# Editing a nanobody against a bacterial Rieske protein

The target is a bacterial Rieske domain-containing protein: MAEFHKAAKTTDLEPGAIICVDVAGTRVALYNLDGEFYATSPSCTHIEADLSDGYIEDDEVVCPLHFASFNIKTGETTGPPADEDLTTYPVRVHGDDIEVEI

The starting nanobody, numbered sequentially rather than by an antibody scheme: ELQLVESGGGLVQAGGSLTVSCAASGFAISDLNMGWSRQAPGKERELVAMILRDGIIAYADTVEGRFTISRDNAKNTLYLQMNSLKPEDTAMYYCVAILLEESGSVKRSLTYWGQGTQVTVSG

Here is the predicted structure of the unmutated complex.
Amino acid sequence: MAEFHKAAKTTDLEPGAIICVDVAGTRVALYNLDGEFYATSPSCTHIEADLSDGYIEDDEVVCPLHFASFNIKTGETTGPPADEDLTTYPVRVHGDDIEVEI
Amino acid sequence: ELQLVESGGGLVQAGGSLTVSCAASGFAISDLNMGWSRQAPGKERELVAMILRDGIIAYADTVEGRFTISRDNAKNTLYLQMNSLKPEDTAMYYCVAILLEESGSVKRSLTYWGQGTQVTVSG
């Protein structure tokens, strides 16, 4: 059964930042998009590249190796070369904690 | 604080060459993923070249073979050598840097942009 787990502190992730963490044995990328937090699988689906090596532009994360981009809120690829979406995870803030449902 | 200042833009004839530079301060560029993005009038910004801190280099298909990204760690400066320039290369060129911090299994990044330098290719 999926449960919310502590992933990071809100103070660890300023606007525009990406963090990759282990959450209950699963690697997760967390994003601060204008003060709201989102979570996806951490790897570019075209190749196994770490999205935390890339950057946020608008509401997309851009992979630095093949320049693939993904919508952070929905996980959907927004351009070639990637043709598979990221997995997204529900996120909530509980006190100072960013929690992710896995 | 990481700061990025681009320079070297200007007017150049089609087929010509130009080098743009990005001077960084506040952090050593050897610790950063860095690159160049451009925005042509009326178009969205597009990433054209990246060099990762470990030295891996990537280019957009539209510039591969014509553009060369490089860095000089002693001058803390990133370069983009642009050859065989075309009118469609006309754009504001922005330096982008990704500051990476790692602690154990946690990896965190934060993105910084310069103000841009204009490259105009005529003919």

All structures and binding effects here are computed, and however believable they look, none has been measured.

## S105E and S109D

What happens when two serines in the binder's CDR3 loop become acidic? The mutant underperforms the starting design in silico by a wide margin and is dropped.

Binder Ser105 only grazes the target, but Ser109 hydrogen-bonds to the backbones of target Ile18 and Ser52. The mutant cannot be placed reliably, so its contacts are unknown. A charge may sit badly against that backbone, though either edit could be responsible.

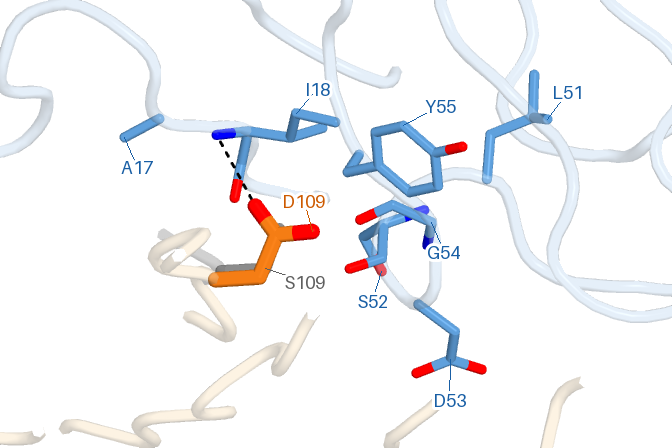
S109D near target Ile18, Ser52 and Asp53, with the old side chain gray, the new one orange and target residues blue. Throughout, dashed lines are the polar contacts of just the one model drawn; the text goes by what most predictions agree on, which may be fewer bonds.

## I98L and S109V

Do leucine at 98 and valine at 109 suit CDR3? Predicted binding is reduced, so the starting design stays.

Binder Ile98 rests against target Asp53, Gly54 and Tyr55. Leucine branches differently, while valine removes the hydroxyl of binder Ser109. Either could spoil the fit, but there is no dependable model of the complex to consult.

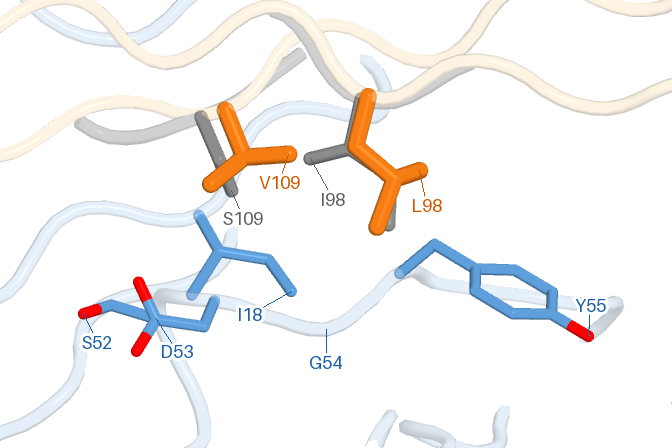
S109V and I98L beside target Ile18 and Ser52 through Tyr55.

## I29V

Does shortening Ile29 in the binder's CDR1 matter? Predicted binding is essentially unchanged. Neither side chain keeps a steady contact with the target, which probably explains the indifference. The edit is not kept.

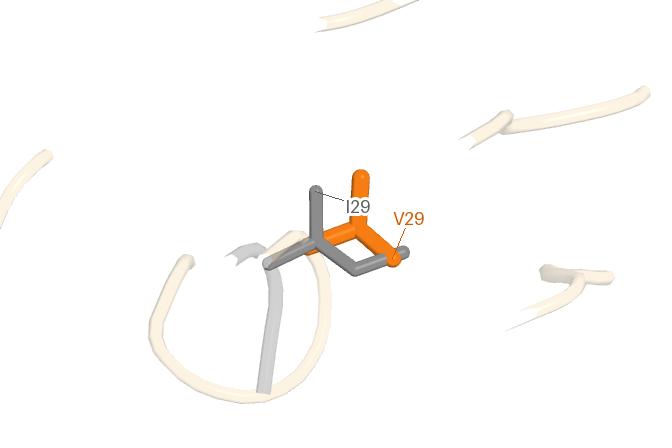
I29V, with no target residue near enough to draw.

## R108Y and L110M

How does CDR3 fare with tyrosine at 108 and methionine at 110? This mutant is predicted to bind more tightly and becomes the running best.

Binder Arg108 forms a salt bridge with target Glu14 and a hydrogen bond to the backbone of target Asp12. Tyrosine gives these up to lie against target Ala17. At binder position 110, leucine touches target Glu14 and Ala17, whereas methionine touches Gly16 and Ala17. Binder Ile98 also loses contact with target Asp53. Covering these small residues may be worth more than a salt bridge, which competes with water, but this mutant cannot separate its two edits.

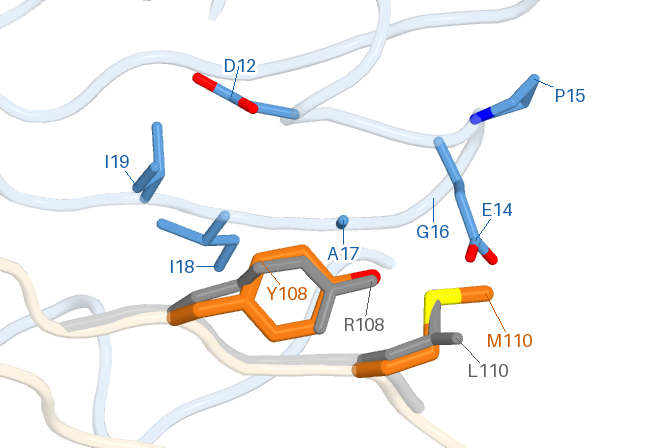
R108Y and L110M with target Asp12, Glu14, Gly16 and Ala17.

## E101D

What does a shorter acid do at CDR3 position 101? It performs about as well as the running best in silico and is left behind. The charge is preserved, and neither binder Glu101 nor its replacement engages the target consistently.

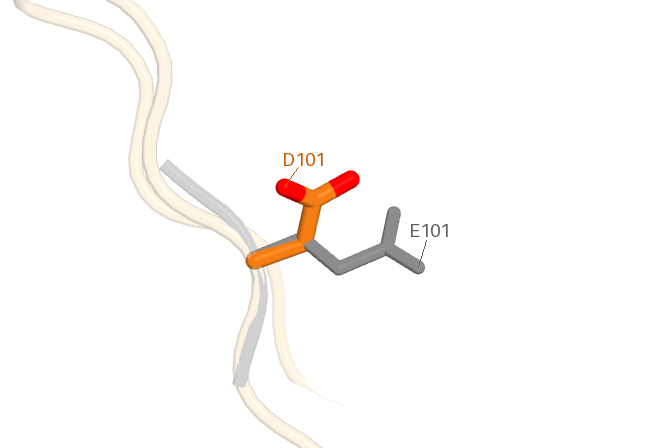
E101D, with no target residue within drawing range.

## S109L

Can leucine stand in for Ser109 in the binder's CDR3? The mutant is predicted to bind more weakly, and serine stays.

The backbone hydrogen bond to target Ile18 survives, but the bond to the backbone of target Ser52 disappears. Leucine has no hydroxyl to offer and takes up more room, suggesting that this site prefers a small polar side chain.

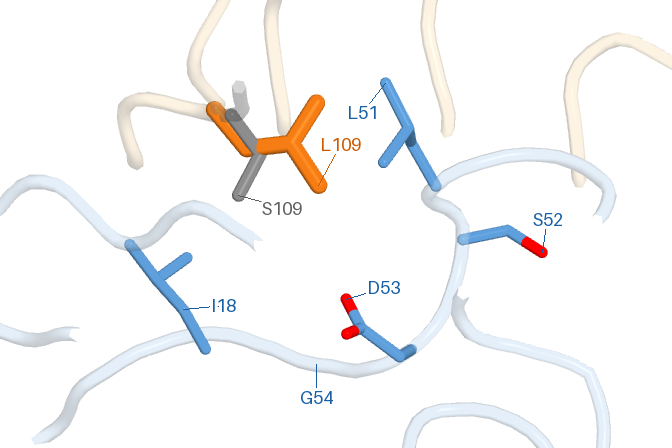
S109L among target Ile18, Ser52, Asp53 and Gly54.

## T111A

What if Thr111 in the binder's CDR3 is trimmed to alanine? Predicted binding is greatly improved, and T111A joins the running best.

Both side chains lean on target Tyr55, so the contact changes lie elsewhere. Binder Ile98 regains target Asp53, and binder Tyr108 now touches and hydrogen-bonds to target Glu14. A plausible reading is that removing threonine's branched bulk lets the loop settle more closely onto the target.

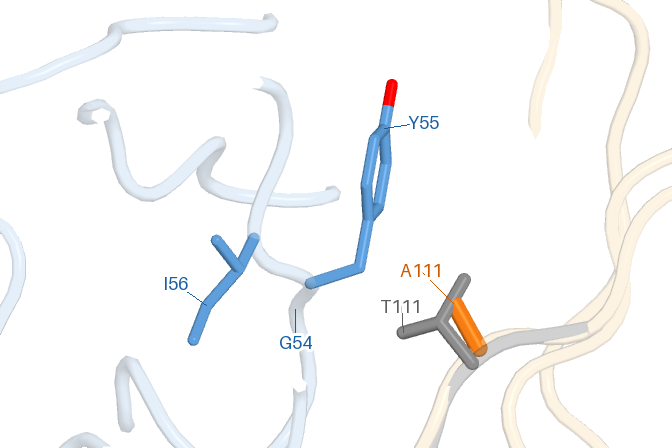
T111A next to target Gly54, Tyr55 and Ile56.

## M110L

Does returning CDR3 position 110 to leucine make a difference? Predicted binding hardly moves, so methionine remains.

Leucine keeps the contacts with target Gly16 and Ala17 and adds Glu14, while binder Tyr108 stops packing against that glutamate. Binder Trp113 picks up target Glu57. The tie hints that R108Y matters more than L110M in their joint gain, although the background now includes T111A.

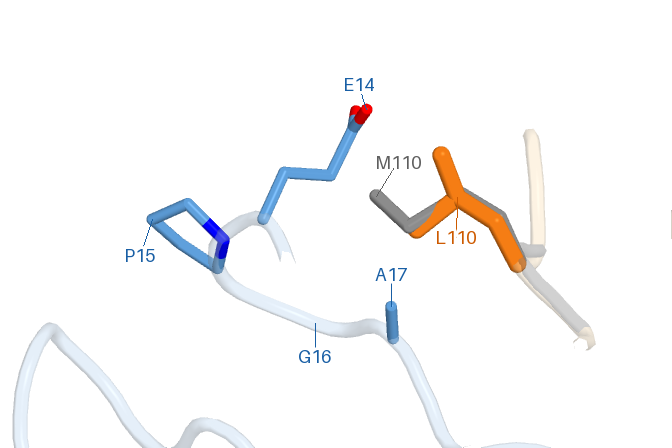
M110L facing target Glu14 through Ala17.

## N33P and K107N

How do proline at CDR1 position 33 and asparagine at CDR3 position 107 compare with the running best? They underperform it severely in silico, and neither is kept.

Binder Asn33 hydrogen-bonds to the backbone of target Asp53, and binder Lys107 forms salt bridges with target Asp50 and Asp53. Proline cannot donate a hydrogen bond, and asparagine has no charge. Both losses may count, but the mutant yields no trustworthy binding arrangement.

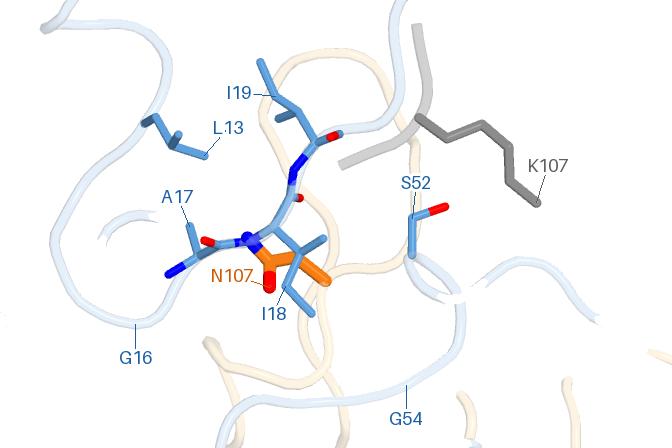
K107N, with the mutant laid onto the earlier design's pose, near target Ile18, Ile19 and Ser52.

## Y59S and S109T

What comes of serine at CDR2 position 59 together with threonine at CDR3 position 109? Predicted binding is reduced, and the pair is set aside.

Binder residue 59 merely brushes target Phe67 either way. Threonine keeps the hydrogen bonds to target Ile18 and Ser52 and also presses against Ser52. Binder Leu100 gains contact with target Asp53, while binder Tyr108 loses its packing against target Glu14. The extra methyl group may nudge the loop, or losing tyrosine may unsettle the nanobody. The contacts do not decide it.

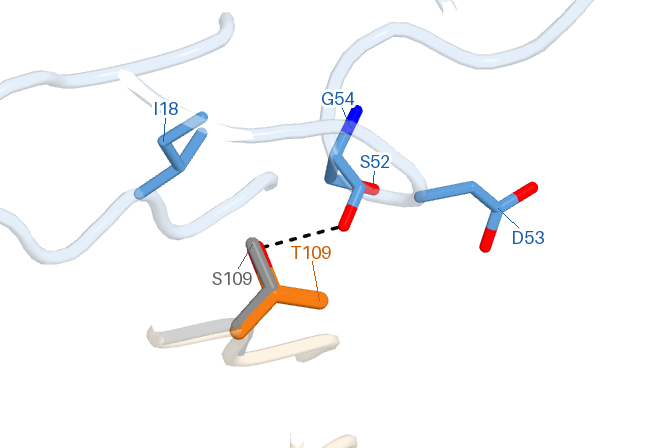
S109T with target Ile18, Ser52, Asp53 and Gly54.

## K107A

What happens when Lys107 in the binder's CDR3 becomes alanine? The mutant is predicted to bind far more weakly, so lysine stays.

The salt bridges to target Asp50 and Asp53 vanish, along with the backbone hydrogen bond to target Cys20, and alanine only skims target Ile19. Binder Ser105 loses its bonds to target Asp22 and Arg27, binder Val106 leaves target Val21, and binder Ser103 meets target Thr11 and Asp12. Binder Glu101 ends up near the like charge of target Glu14. Lysine thus appears to anchor the whole loop on an acidic patch.

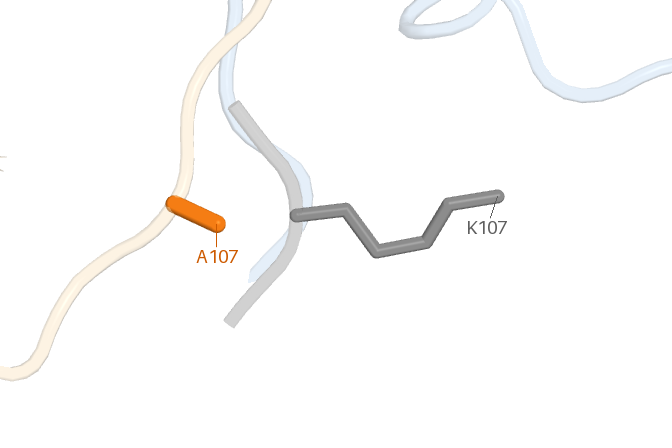
K107A, with the old binder laid onto the new pose and no target residue close enough to draw.

## N33R and S109W

How does the interface respond to arginine at CDR1 position 33 and tryptophan at CDR3 position 109? Predicted binding is sharply reduced, and both edits are discarded.

Binder Asn33 and Ser109 bond to the target backbone at Asp53 and Ser52, respectively. Their much larger replacements may crowd these close approaches, though without a reliable modelled complex this remains a guess.

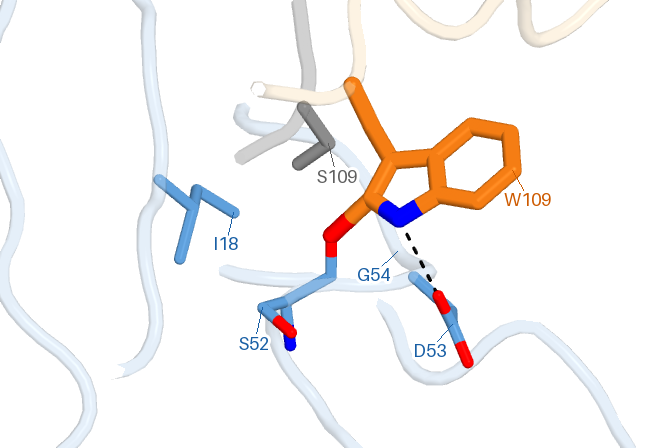
S109W alongside target Ile18 and Ser52 through Gly54.

## I98K and A111M

What do lysine at 98 and methionine at 111 bring to CDR3? The mutant heavily underperforms the running best in silico and goes no further.

Binder Ile98 and Ala111 both lie against target Tyr55. No convincing placement emerges for the mutant, but it puts a charge in a packing role and adds bulk where trimming helps. Either could be costly.

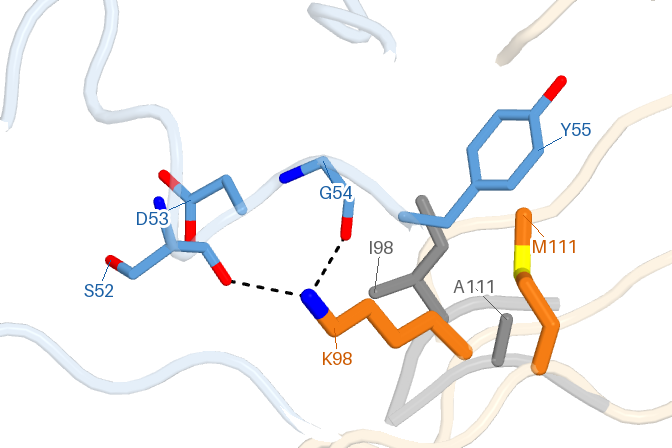
I98K and A111M by target Ser52 through Tyr55.

## A58S and L100I

Do serine at CDR2 position 58 and isoleucine at CDR3 position 100 shift the balance? Together they outperform the running best in silico, and both are carried forward.

Binder Ala58 touches target Leu65 and Phe67, while serine keeps only Phe67. Binder Leu100 scarcely reaches target Ser52 and Asp53, whereas isoleucine sits against Asp53. That closer packing could explain the gain, but neither edit is tested alone.

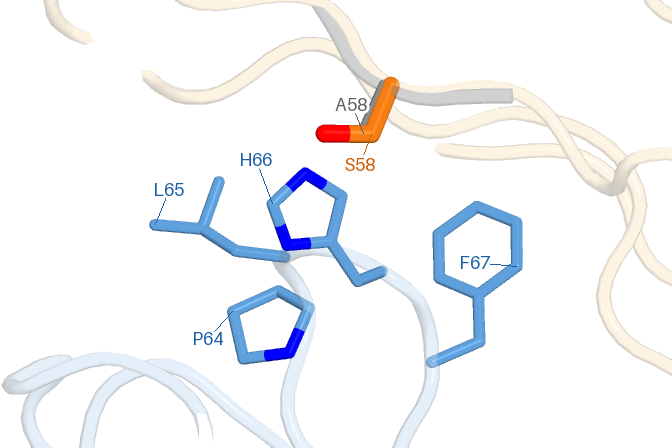
A58S near target Pro64, Leu65, His66 and Phe67.

## N33Q and I98T

What about glutamine at CDR1 position 33 with threonine at CDR3 position 98? Much weaker binding is predicted, and the running best stands.

Glutamine preserves the hydrogen bond to the backbone of target Asp53 and adds contact with target Pro64. Threonine, smaller and more polar than isoleucine, makes only glancing contact with target Asp53, Gly54 and Tyr55. The lost packing is a plausible cause, though glutamine may contribute.

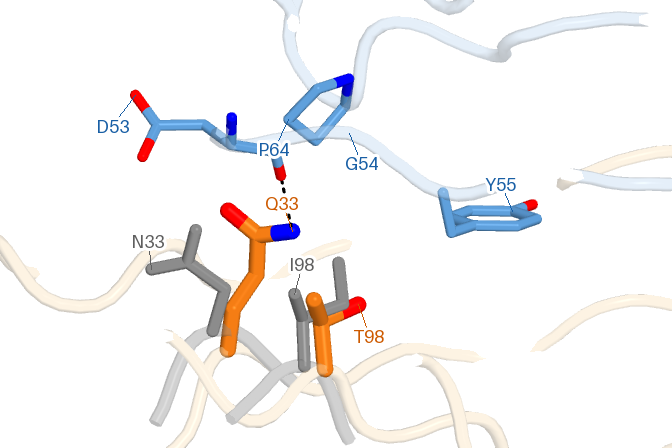
I98T and N33Q with target Asp53, Gly54, Tyr55 and Pro64.

## N33R and I98W

How do arginine and tryptophan fare at those same positions? Predicted binding is greatly reduced, so neither is adopted.

Binder Arg33 keeps the bond to the backbone of target Asp53, adds a salt bridge to that residue and lies against it and target Pro64. Binder Trp98 touches target Gly54 and Tyr55 and bonds to the Gly54 backbone. However, binder Leu52, Ser58 and Ile100 lose their contacts with target Pro64, Phe67 and Asp53, respectively. The large side chains seem to gain local interactions by propping the surrounding surfaces apart.

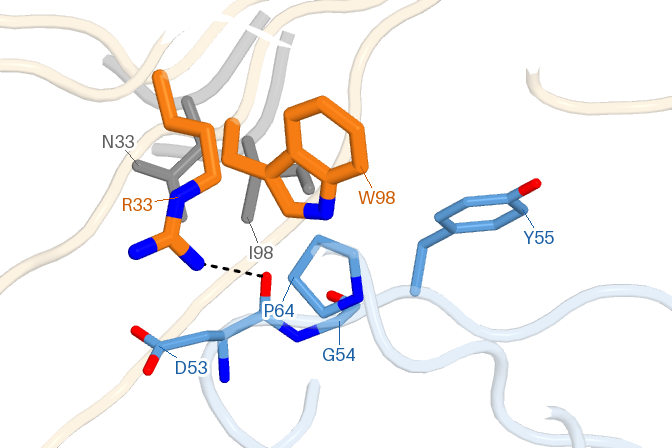
I98W and N33R beside target Asp53, Gly54, Tyr55 and Pro64.

## A28P and M110L

Does proline at CDR1 position 28, paired with leucine at CDR3 position 110, alter the picture? Predicted binding stays about level, and the edits are not retained.

Binder residue 28 has no lasting target contact in either form. Leucine again adds target Glu14 to the contacts with Gly16 and Ala17, and binder Tyr108 reaches target Leu13, with no evident benefit.

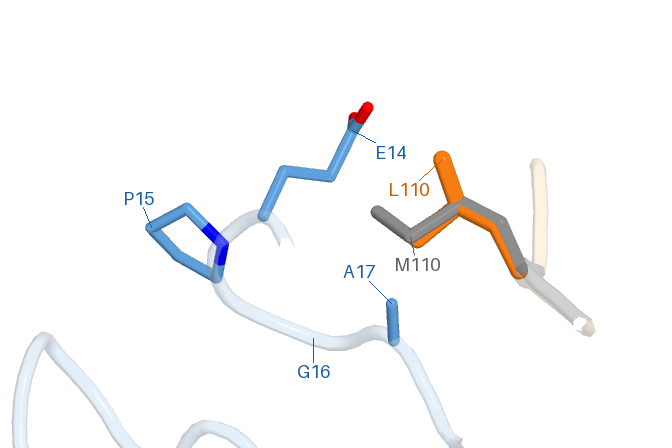
M110L with target Glu14, Pro15, Gly16 and Ala17.

## What this target wants from a binder

The best design overall carries A58S, L100I, R108Y, L110M and T111A, and is predicted to bind far more tightly than the start, with a confidently modelled interface.

Its sequence: ELQLVESGGGLVQAGGSLTVSCAASGFAISDLNMGWSRQAPGKERELVAMILRDGIISYADTVEGRFTISRDNAKNTLYLQMNSLKPEDTAMYYCVAILIEESGSVKYSMAYWGQGTQVTVSG

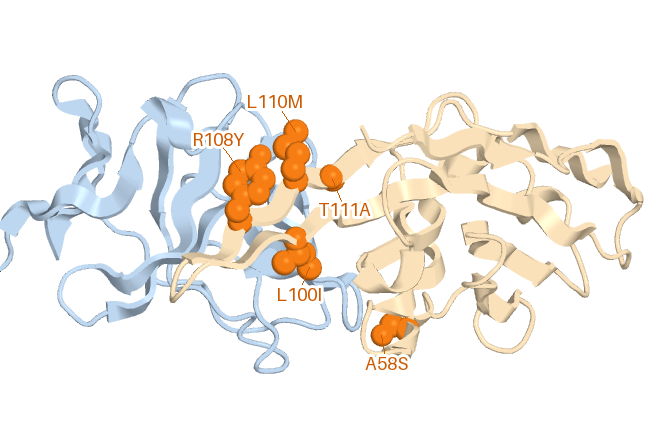
The final complex, with the target pale blue, the binder pale orange and side chains that differ from the start as orange spheres.

The predictions favor a CDR3 that pairs its backbone with target Ile18 and Cys20. The clearest preferences are for a positive lysine at binder position 107, facing target Asp50 and Asp53, and a small, hydrogen-bonding serine at 109. Beside target Tyr55, they favor a small alanine at binder position 111. Hydrophobic Ile98 and compact, polar Asn33 in the binder also look worth keeping, although they are only ever edited in pairs.

Around this core, binder Tyr108 and either methionine or leucine at 110 cover the target near Glu14 and Ala17, and binder Ile100 rests on target Asp53. Binder Leu47, Met50 and Leu52 supply hydrophobic contacts around target Pro64 and Phe67, and binder Arg45 pairs with target Glu57, but no edit tests these four residues.

The predictions argue against removing the charge at binder position 107, enlarging 109 or 111, or adding bulk at 33 and 98 together. New contacts appear to help only when the rest of the interface stays seated.